Mutating a nanobody against heat shock protein HspQ

Target, heat shock protein HspQ from Alphaproteobacteria: MQFSETKFYIGQIINHKRFNYRGVIIDVDLSYSGTEEWYLKMAKSKPSKEQPWYYVIVNNSEIETYVAESNINIDRTGLPINHPQIYTYFDDLTSEGYILKNNNLT

Starting nanobody, numbered sequentially along the chain: QVQLVETGGGLVQAGGSLRLSCAASGNTSNIFETGWYRQAPGKQRELVAAILFYGRTDYADSVQGRFTISRDNAKNAVYLQMNSLTPEDTAVYFCNALKLGSLRKGDDGDYWGQGTQVTVSS

Predicted starting complex, target first:
Amino acid sequence: MQFSETKFYIGQIINHKRFNYRGVIIDVDLSYSGTEEWYLKMAKSKPSKEQPWYYVIVNNSEIETYVAESNINIDRTGLPINHPQIYTYFDDLTSEGYILKNNNLT
Amino acid sequence: QVQLVETGGGLVQAGGSLRLSCAASGNTSNIFETGWYRQAPGKQRELVAAILFYGRTDYADSVQGRFTISRDNAKNAVYLQMNSLTPEDTAVYFCNALKLGSLRKGDDGDYWGQGTQVTVSS
């Protein structure tokens, strides 16, 4: 199955459509990369495995989630994400989202 | 692995009130939602009230306005204040926690307490 263009990017702030929580994308799989067991147990809306799935750190929590592209929208508020891991991944917040630490490449 | 312990159940007359407590211990860092379910004899377990990690609450229609869920993060506890009780509220009440992680964690899923009996006499 060939990679499709992703709708969102690492550092982008998103809103979960069902739960309406905010988060920031820290990583992406081009298609579902989990087990069948996890999918059956946790992916209650049964979104397609043949789309991007995102790793998201969740605002005002210590939570990291794994979510299908079809379940999220762009965040419209522009407000910061409060998460203990935010500065593990990112430097600054801009109008376009969080900027990945370029020095992670060193 | 989180352990949930319910307390506060008992016998109360119709119109009365009870306050249930659910104490969580173990790893509580990725609890997404905590809630109360109930099960009357011969019936399916049903959601009563839930509170998400950021504070949004949801209630079953049958308890809306009479029951209030709340959370004390310092005590890792969730409460259900039950007012204006009727015999139809008689059930075993279970605390539930839904833990979320990414694929990188192995403890995602629902965790349940053992339940506490609530009996409302007419």

Every structure and outcome here comes from computational prediction, and none has been measured in an assay.

1. The first step is F53->N in the binder's CDR2, where the phenylalanine rests against target V58, S61 and I63. Think of it as a roughly neutral mutation for predicted binding. N53 finds no stable partner, and the binder shifts: its E33, L52 and Y54 engage target R18, while contacts such as binder F32 with target I63 disappear. The gains may offset the losses. The starting design remains the parent sequence, meaning the best so far, on which each step builds.

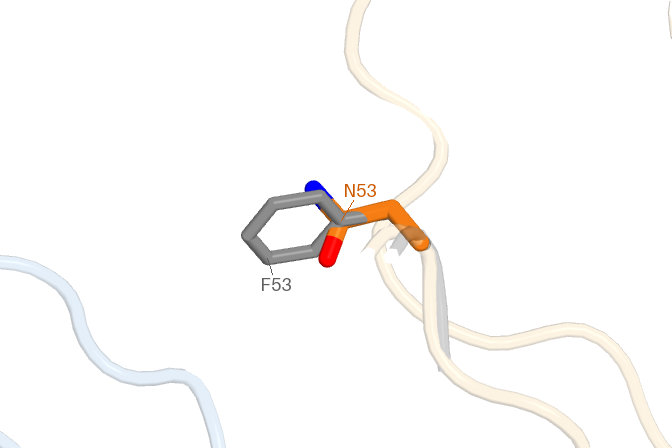
F53->N with the old binder laid onto the new pose, old side chain gray and new orange; target residues, blue in other close-ups, are too distant to draw. Here and below, any dashes link polar atoms that lie close in one sampled model; the discussion ignores those that don't recur across predictions.

2. Y54->N + R56->L changes CDR2, where Y54 hydrogen-bonds to the backbone of target F19 and leans on Y21, and R56 only grazes target R18 and F19. On evaluation, this binder is predicted to bind more strongly than the parent sequence. N54 keeps the backbone hydrogen bond, and L56 settles against F19. Leucine plausibly covers that aromatic ring better than a flexible, charged arginine, though neither mutation is tested alone. Both are carried forward.

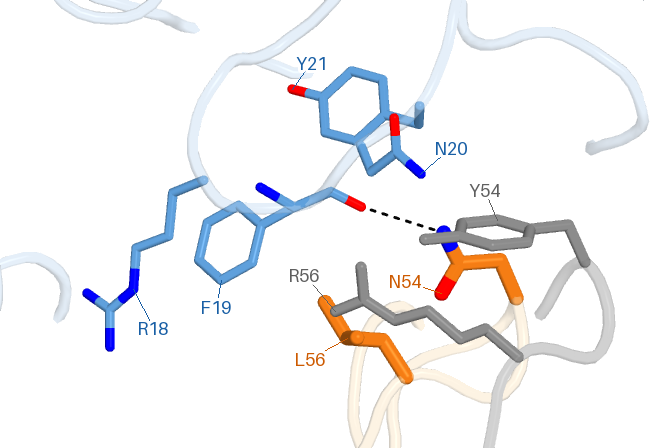
Y54->N + R56->L beside target R18, F19, N20 and Y21.

3. E33->Y + L103->V replaces a CDR1 glutamate salt-bridged to target K44 and a CDR3 leucine lying against target W38, Y55 and Y66. Put simply, the pair is expected to make the binder stick far less tightly. Y33 hardly reaches K44, while V103 retains those aromatic partners and binder N30 gains contact with target E62. Losing the charge pair is a likely cost, but the shorter valine could contribute too.

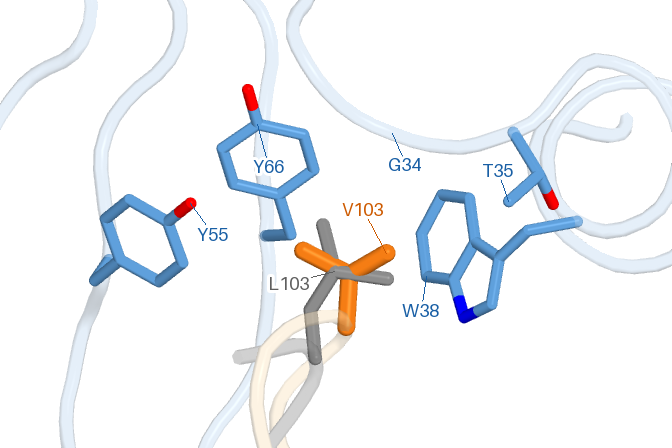
L103->V among target W38, Y55 and Y66.

4. F53->W enlarges a binder ring that, in the current parent sequence, sits among target Y21, V58, S61 and I63. Once this variant is considered, binding is expected to decrease sharply. The binder can no longer be placed reliably, so its new contacts are unknown. Tryptophan may be too bulky for this largely hydrophobic patch.

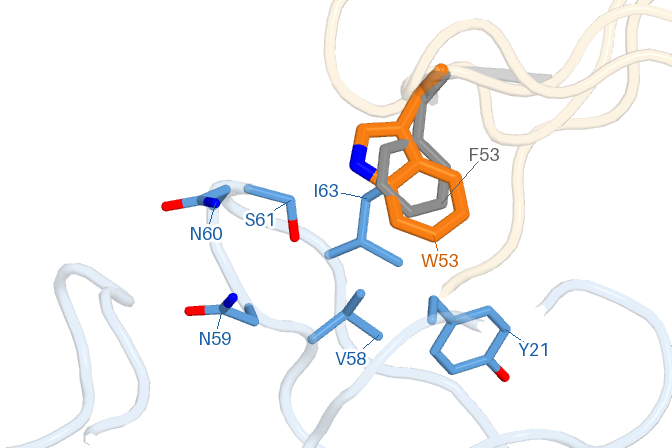
F53->W near target Y21, V58, S61 and I63.

5. N30->T alters a CDR1 asparagine that only brushes target E62 and I63. With threonine introduced, the predicted affinity rises. T30 now makes real contact with E62, perhaps because its branched side chain puts bulk close to the backbone, where it can meet the glutamate. T30 joins the parent sequence.

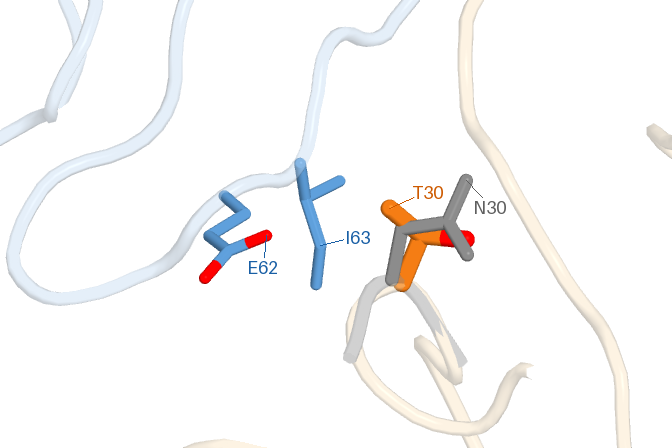
N30->T next to target E62 and I63.

6. F53->M puts a flexible chain in place of the binder ring that contacts target Y21, V58, S61 and I63. Applied to this binder, it yields a much looser predicted interaction. No trustworthy pose emerges. Methionine is hydrophobic too, so the result suggests that greasiness alone cannot stand in for a flat, rigid ring.

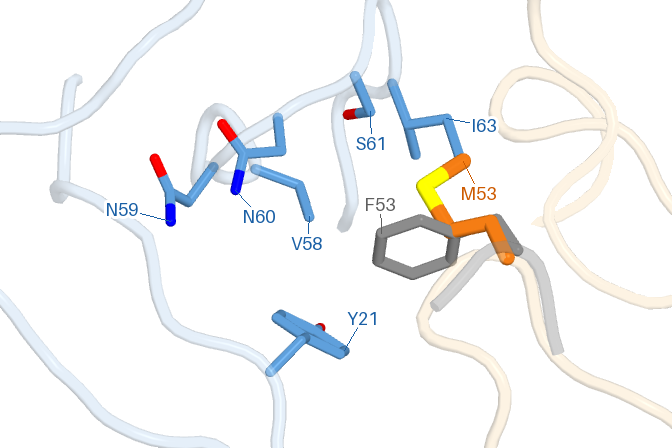
F53->M laid onto the earlier design's pose, with target Y21, V58, S61 and I63.

7. S29->T + F32->L changes CDR1, where S29 hydrogen-bonds to target E62 and F32 nestles among target F19, Y21 and I63. Think of this pair as a large downgrade to modelled binding. The pose is too uncertain to assign contacts to either new residue. Both swaps look conservative, but one adds a branch and the other removes an aromatic ring, and this step cannot separate their effects.

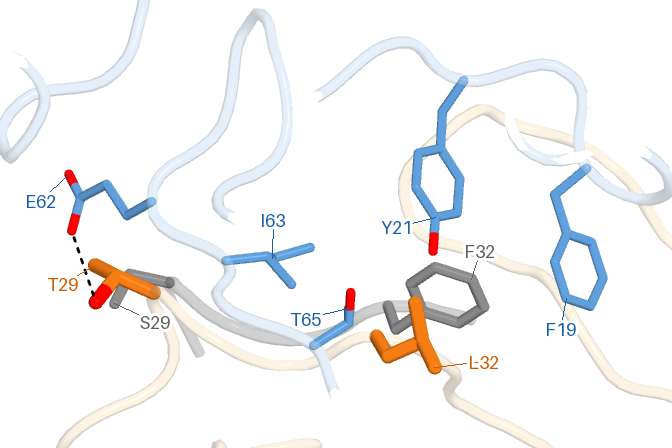
S29->T + F32->L with target F19, Y21, E62 and I63.

8. L52->R + D108->F replaces a CDR2 leucine touching target F19 and a CDR3 aspartate hydrogen-bonded to target W38. When evaluated, this binder is predicted to bind more weakly than the parent sequence. R52 still meets F19, and F108 lies against target W38 and M42 without the hydrogen bond. The extra packing may not repay that loss, or a charged residue may suit F19 less well.

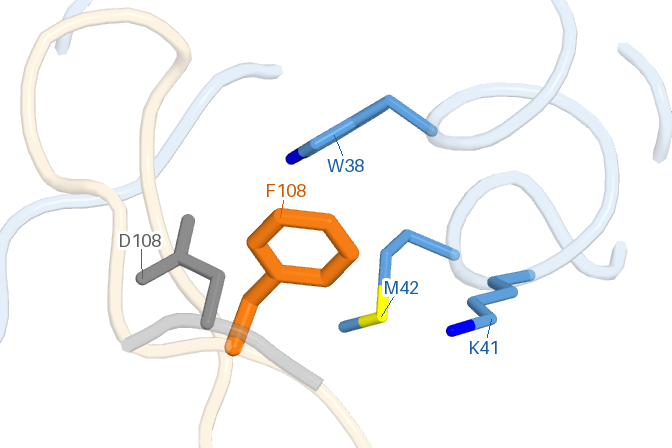
D108->F beside target W38, K41 and M42.

9. L52->W + F53->M changes CDR2 neighbours, the first resting on target F19 and the second on target Y21, V58, S61 and I63. Put simply, the modelled binder sticks far less tightly. It has no dependable pose. F53->M already causes a large drop alone, so all we learn about W52 is that it fails to rescue it.

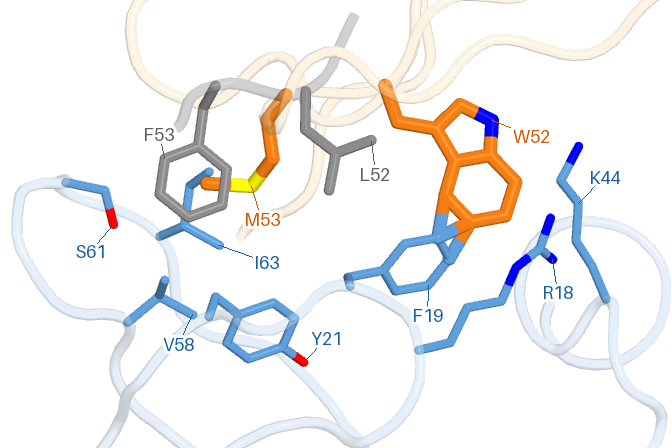
L52->W + F53->M with target F19, Y21, V58 and I63.

10. L103->T puts a smaller, more polar residue where the binder's leucine touches target G34, W38 and Y66. For this variant, binding is expected to stay about level with the parent sequence. T103 keeps only W38, which suggests that the other contacts are dispensable. That also casts suspicion on E33->Y in step 3, without isolating it. The parent sequence keeps L103.

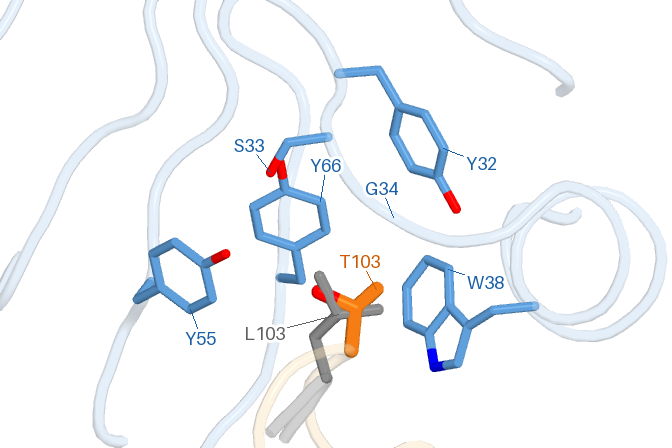
L103->T near target G34, W38, Y55 and Y66.

11. F53->L swaps the binder's ring against target Y21, V58, S61 and I63 for a branched aliphatic group. With leucine introduced, the computed affinity falls steeply, and the binder's placement becomes unreliable. As with methionine, the likely trouble is a hydrophobic side chain whose shape does not match the patch.

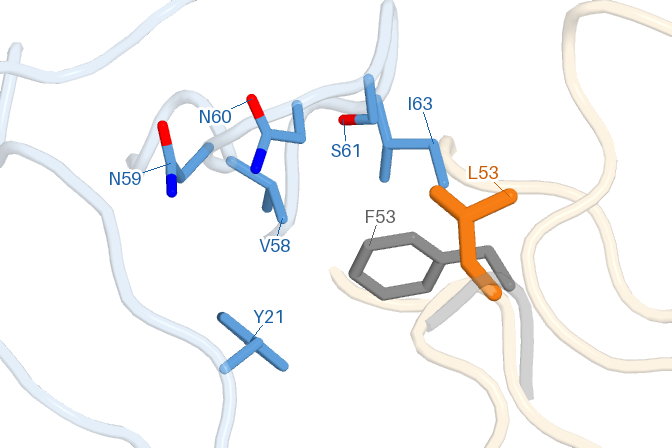
F53->L laid onto the earlier design's pose, beside target Y21, V58, S61 and I63.

12. F32->L, now alone, removes the CDR1 ring that contacts target F19, Y21 and I63. Applied to the parent sequence, it yields a far looser binder in the prediction. L32 holds on to F19 but loses Y21 and I63, so leucine appears too small to span the cluster. This mutation is enough to produce a large loss like that in step 7, leaving the effect of S29->T unknown.

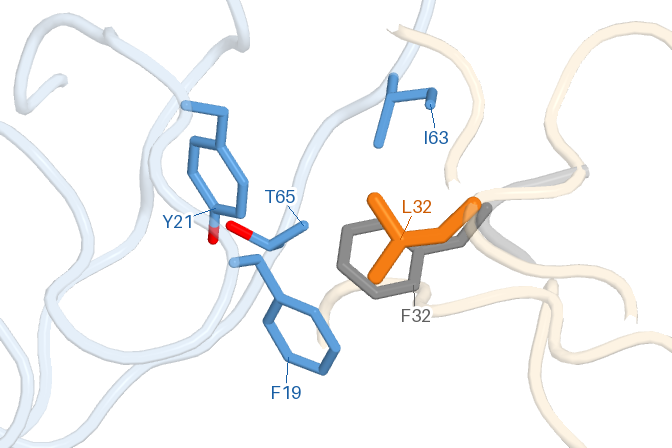
F32->L with target F19, Y21, I63 and T65.

13. T30->S trims a methyl group from the binder threonine that sits against target E62. Think of it as a downgrade to predicted binding. S30 only skims target E62 and I63, much as the original asparagine does. Since serine retains the hydroxyl, the methyl probably supplies useful packing.

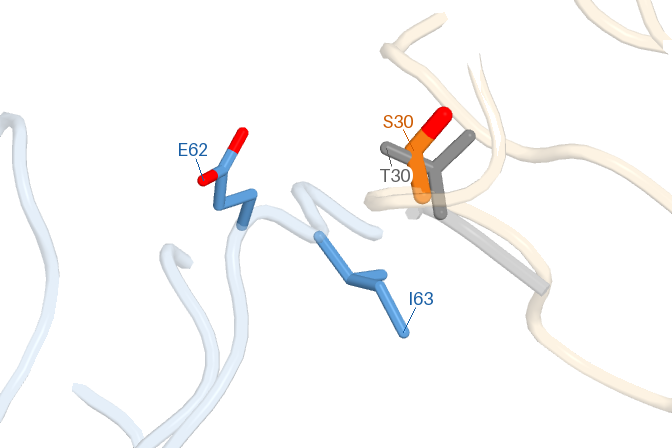
T30->S beside target E62 and I63.

14. S29->Y + F32->R replaces the binder serine hydrogen-bonded to target E62 and the ring lodged among target F19, Y21 and I63. Evaluated against the parent sequence, this binder is predicted to bind much more weakly. Its position on the target is unresolved. Placing a charge in a hydrophobic cluster is probably costly, though the bulky tyrosine could also interfere.

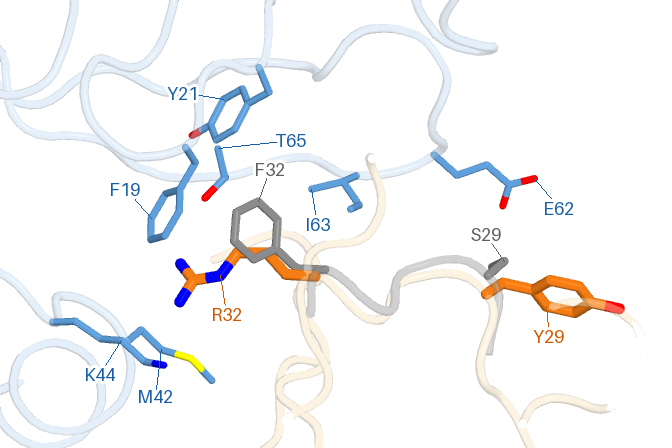
S29->Y + F32->R near target F19, Y21, E62 and I63.

15. F53->R brings a long, positively charged side chain to the binder position facing target Y21, V58, S61 and I63. Put simply, the binder is expected to stick far less tightly. There is no credible pose to inspect, but arginine would presumably have to shed water here with no acidic partner among those residues.

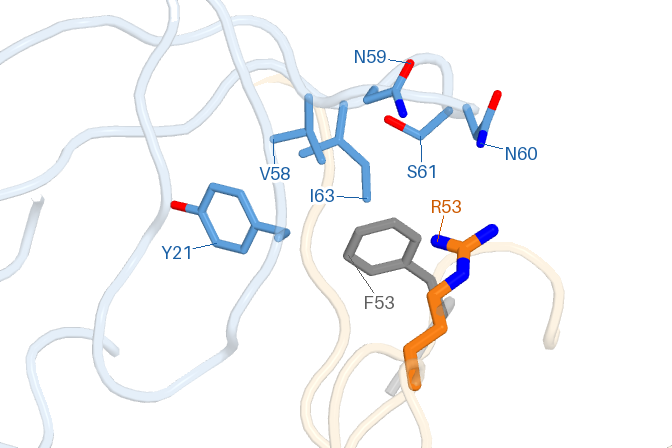
F53->R with target Y21, V58, S61 and I63.

16. I31->Y changes a CDR1 residue with only a glancing contact to target I63. Once tyrosine is in place, binding is expected to decrease greatly. Y31 is just as marginal at I63, but other contacts vanish: binder T30 with target E62, binder L52 with target F19, and the salt bridge from binder E33 to target K44. I31 may therefore support the loop shape that positions other residues.

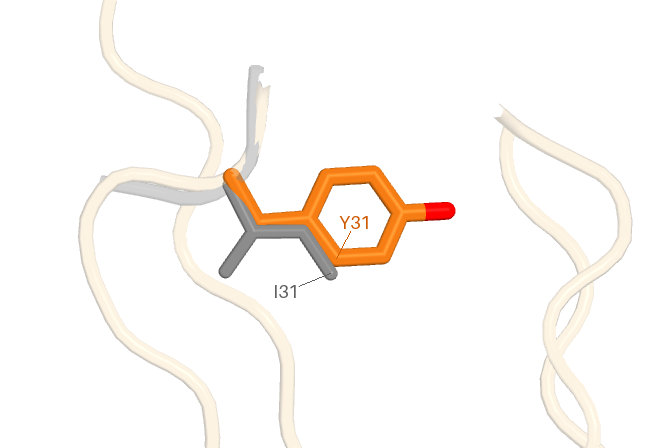
I31->Y, with no target residue close enough to be drawn.

17. T30->I keeps the branching of the binder threonine that contacts target E62, but exchanges its hydroxyl for an ethyl group. With isoleucine introduced, the modelled affinity falls. I30 still rests on E62, so the contacts do not explain the drop. A wholly nonpolar group may be a poorer neighbour for a carboxylate.

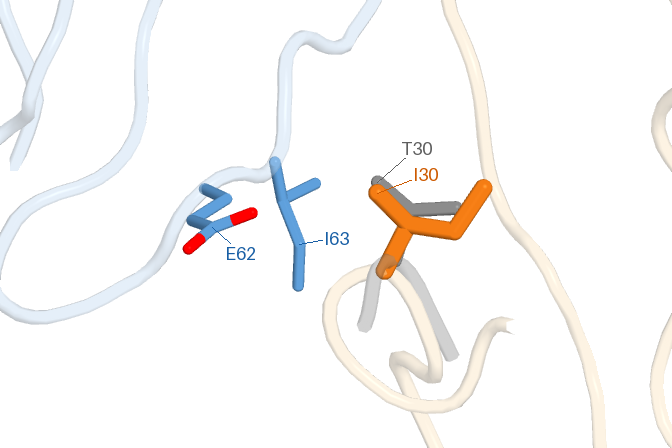
T30->I next to target E62 and I63.

18. T30->Y puts a large aromatic side chain at the same binder position against target E62. Applied to the parent sequence, it is predicted to yield a looser binder. The E62 contact again survives and offers no explanation. Taken with asparagine, serine and isoleucine, this suggests a preference for threonine's combination of small size, branching and polarity.

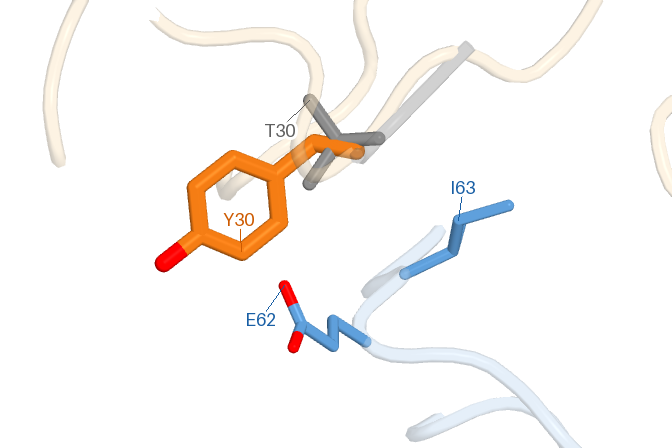
T30->Y alongside target E62 and I63.

19. S102->G removes a CDR3 side chain that leans on target E64. Think of it as a large upgrade to predicted binding. G102 itself scarcely touches E64, but binder L100 forms a backbone-to-backbone hydrogen bond with that residue while leaving target M42. Binder T30 also gains target I63, and binder N54 adds a hydrogen bond to the backbone of target N20. Glycine's backbone freedom probably lets the loop, and with it the binder, seat better. The mutation is kept.

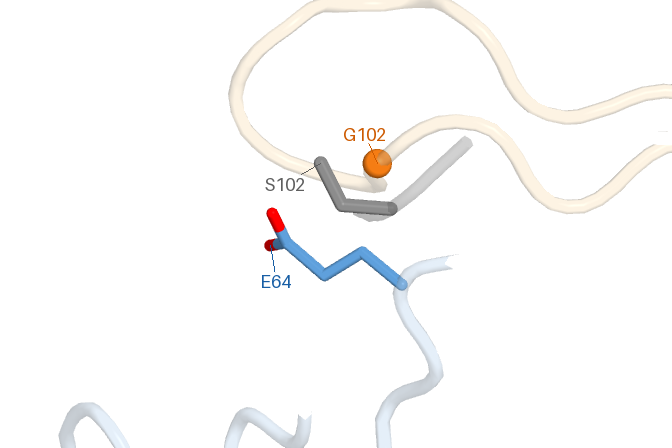
S102->G beside target E64.

The best design overall carries N30->T + Y54->N + R56->L + S102->G. It is predicted to bind far better than the starting nanobody, and its interface is modelled with confidence.

Final sequence: QVQLVETGGGLVQAGGSLRLSCAASGNTSTIFETGWYRQAPGKQRELVAAILFNGLTDYADSVQGRFTISRDNAKNAVYLQMNSLTPEDTAVYFCNALKLGGLRKGDDGDYWGQGTQVTVSS

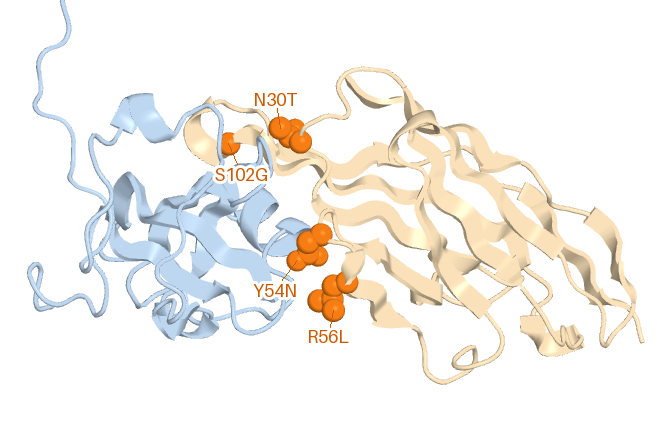
The whole final complex, with the target pale blue, the binder pale orange and side chains that differ from the start as orange spheres.

The predictions favor a binder built around phenylalanines at positions 32 and 53, which share target Y21 and I63 and extend to F19 and V58, respectively. Avoid leucine at either position, and methionine, tryptophan or arginine at 53. Asparagine at 53 is tolerated in the starting design, but with a shifted pose, so the need for that ring may be specific to this binding mode. Around target F19, the favored arrangement has binder leucines at 52 and 56, with N54 hydrogen-bonding to the target backbone.

Along target E62 to E64, the predictions favor a compact threonine at binder position 30 and glycine at 102, with isoleucine preferred over tyrosine at 31. Binder position 103 accepts leucine or threonine. The final model also has salt bridges from binder E33, R104 and K105 to target K44, D27 and E64, respectively, and hydrogen bonds from binder S29 and D108 to target E62 and W38. None of these binder residues is mutated alone, so keeping them is a precaution. Above all, avoid adding bulk just to gain contact: the largest predicted improvement comes from removing a side chain.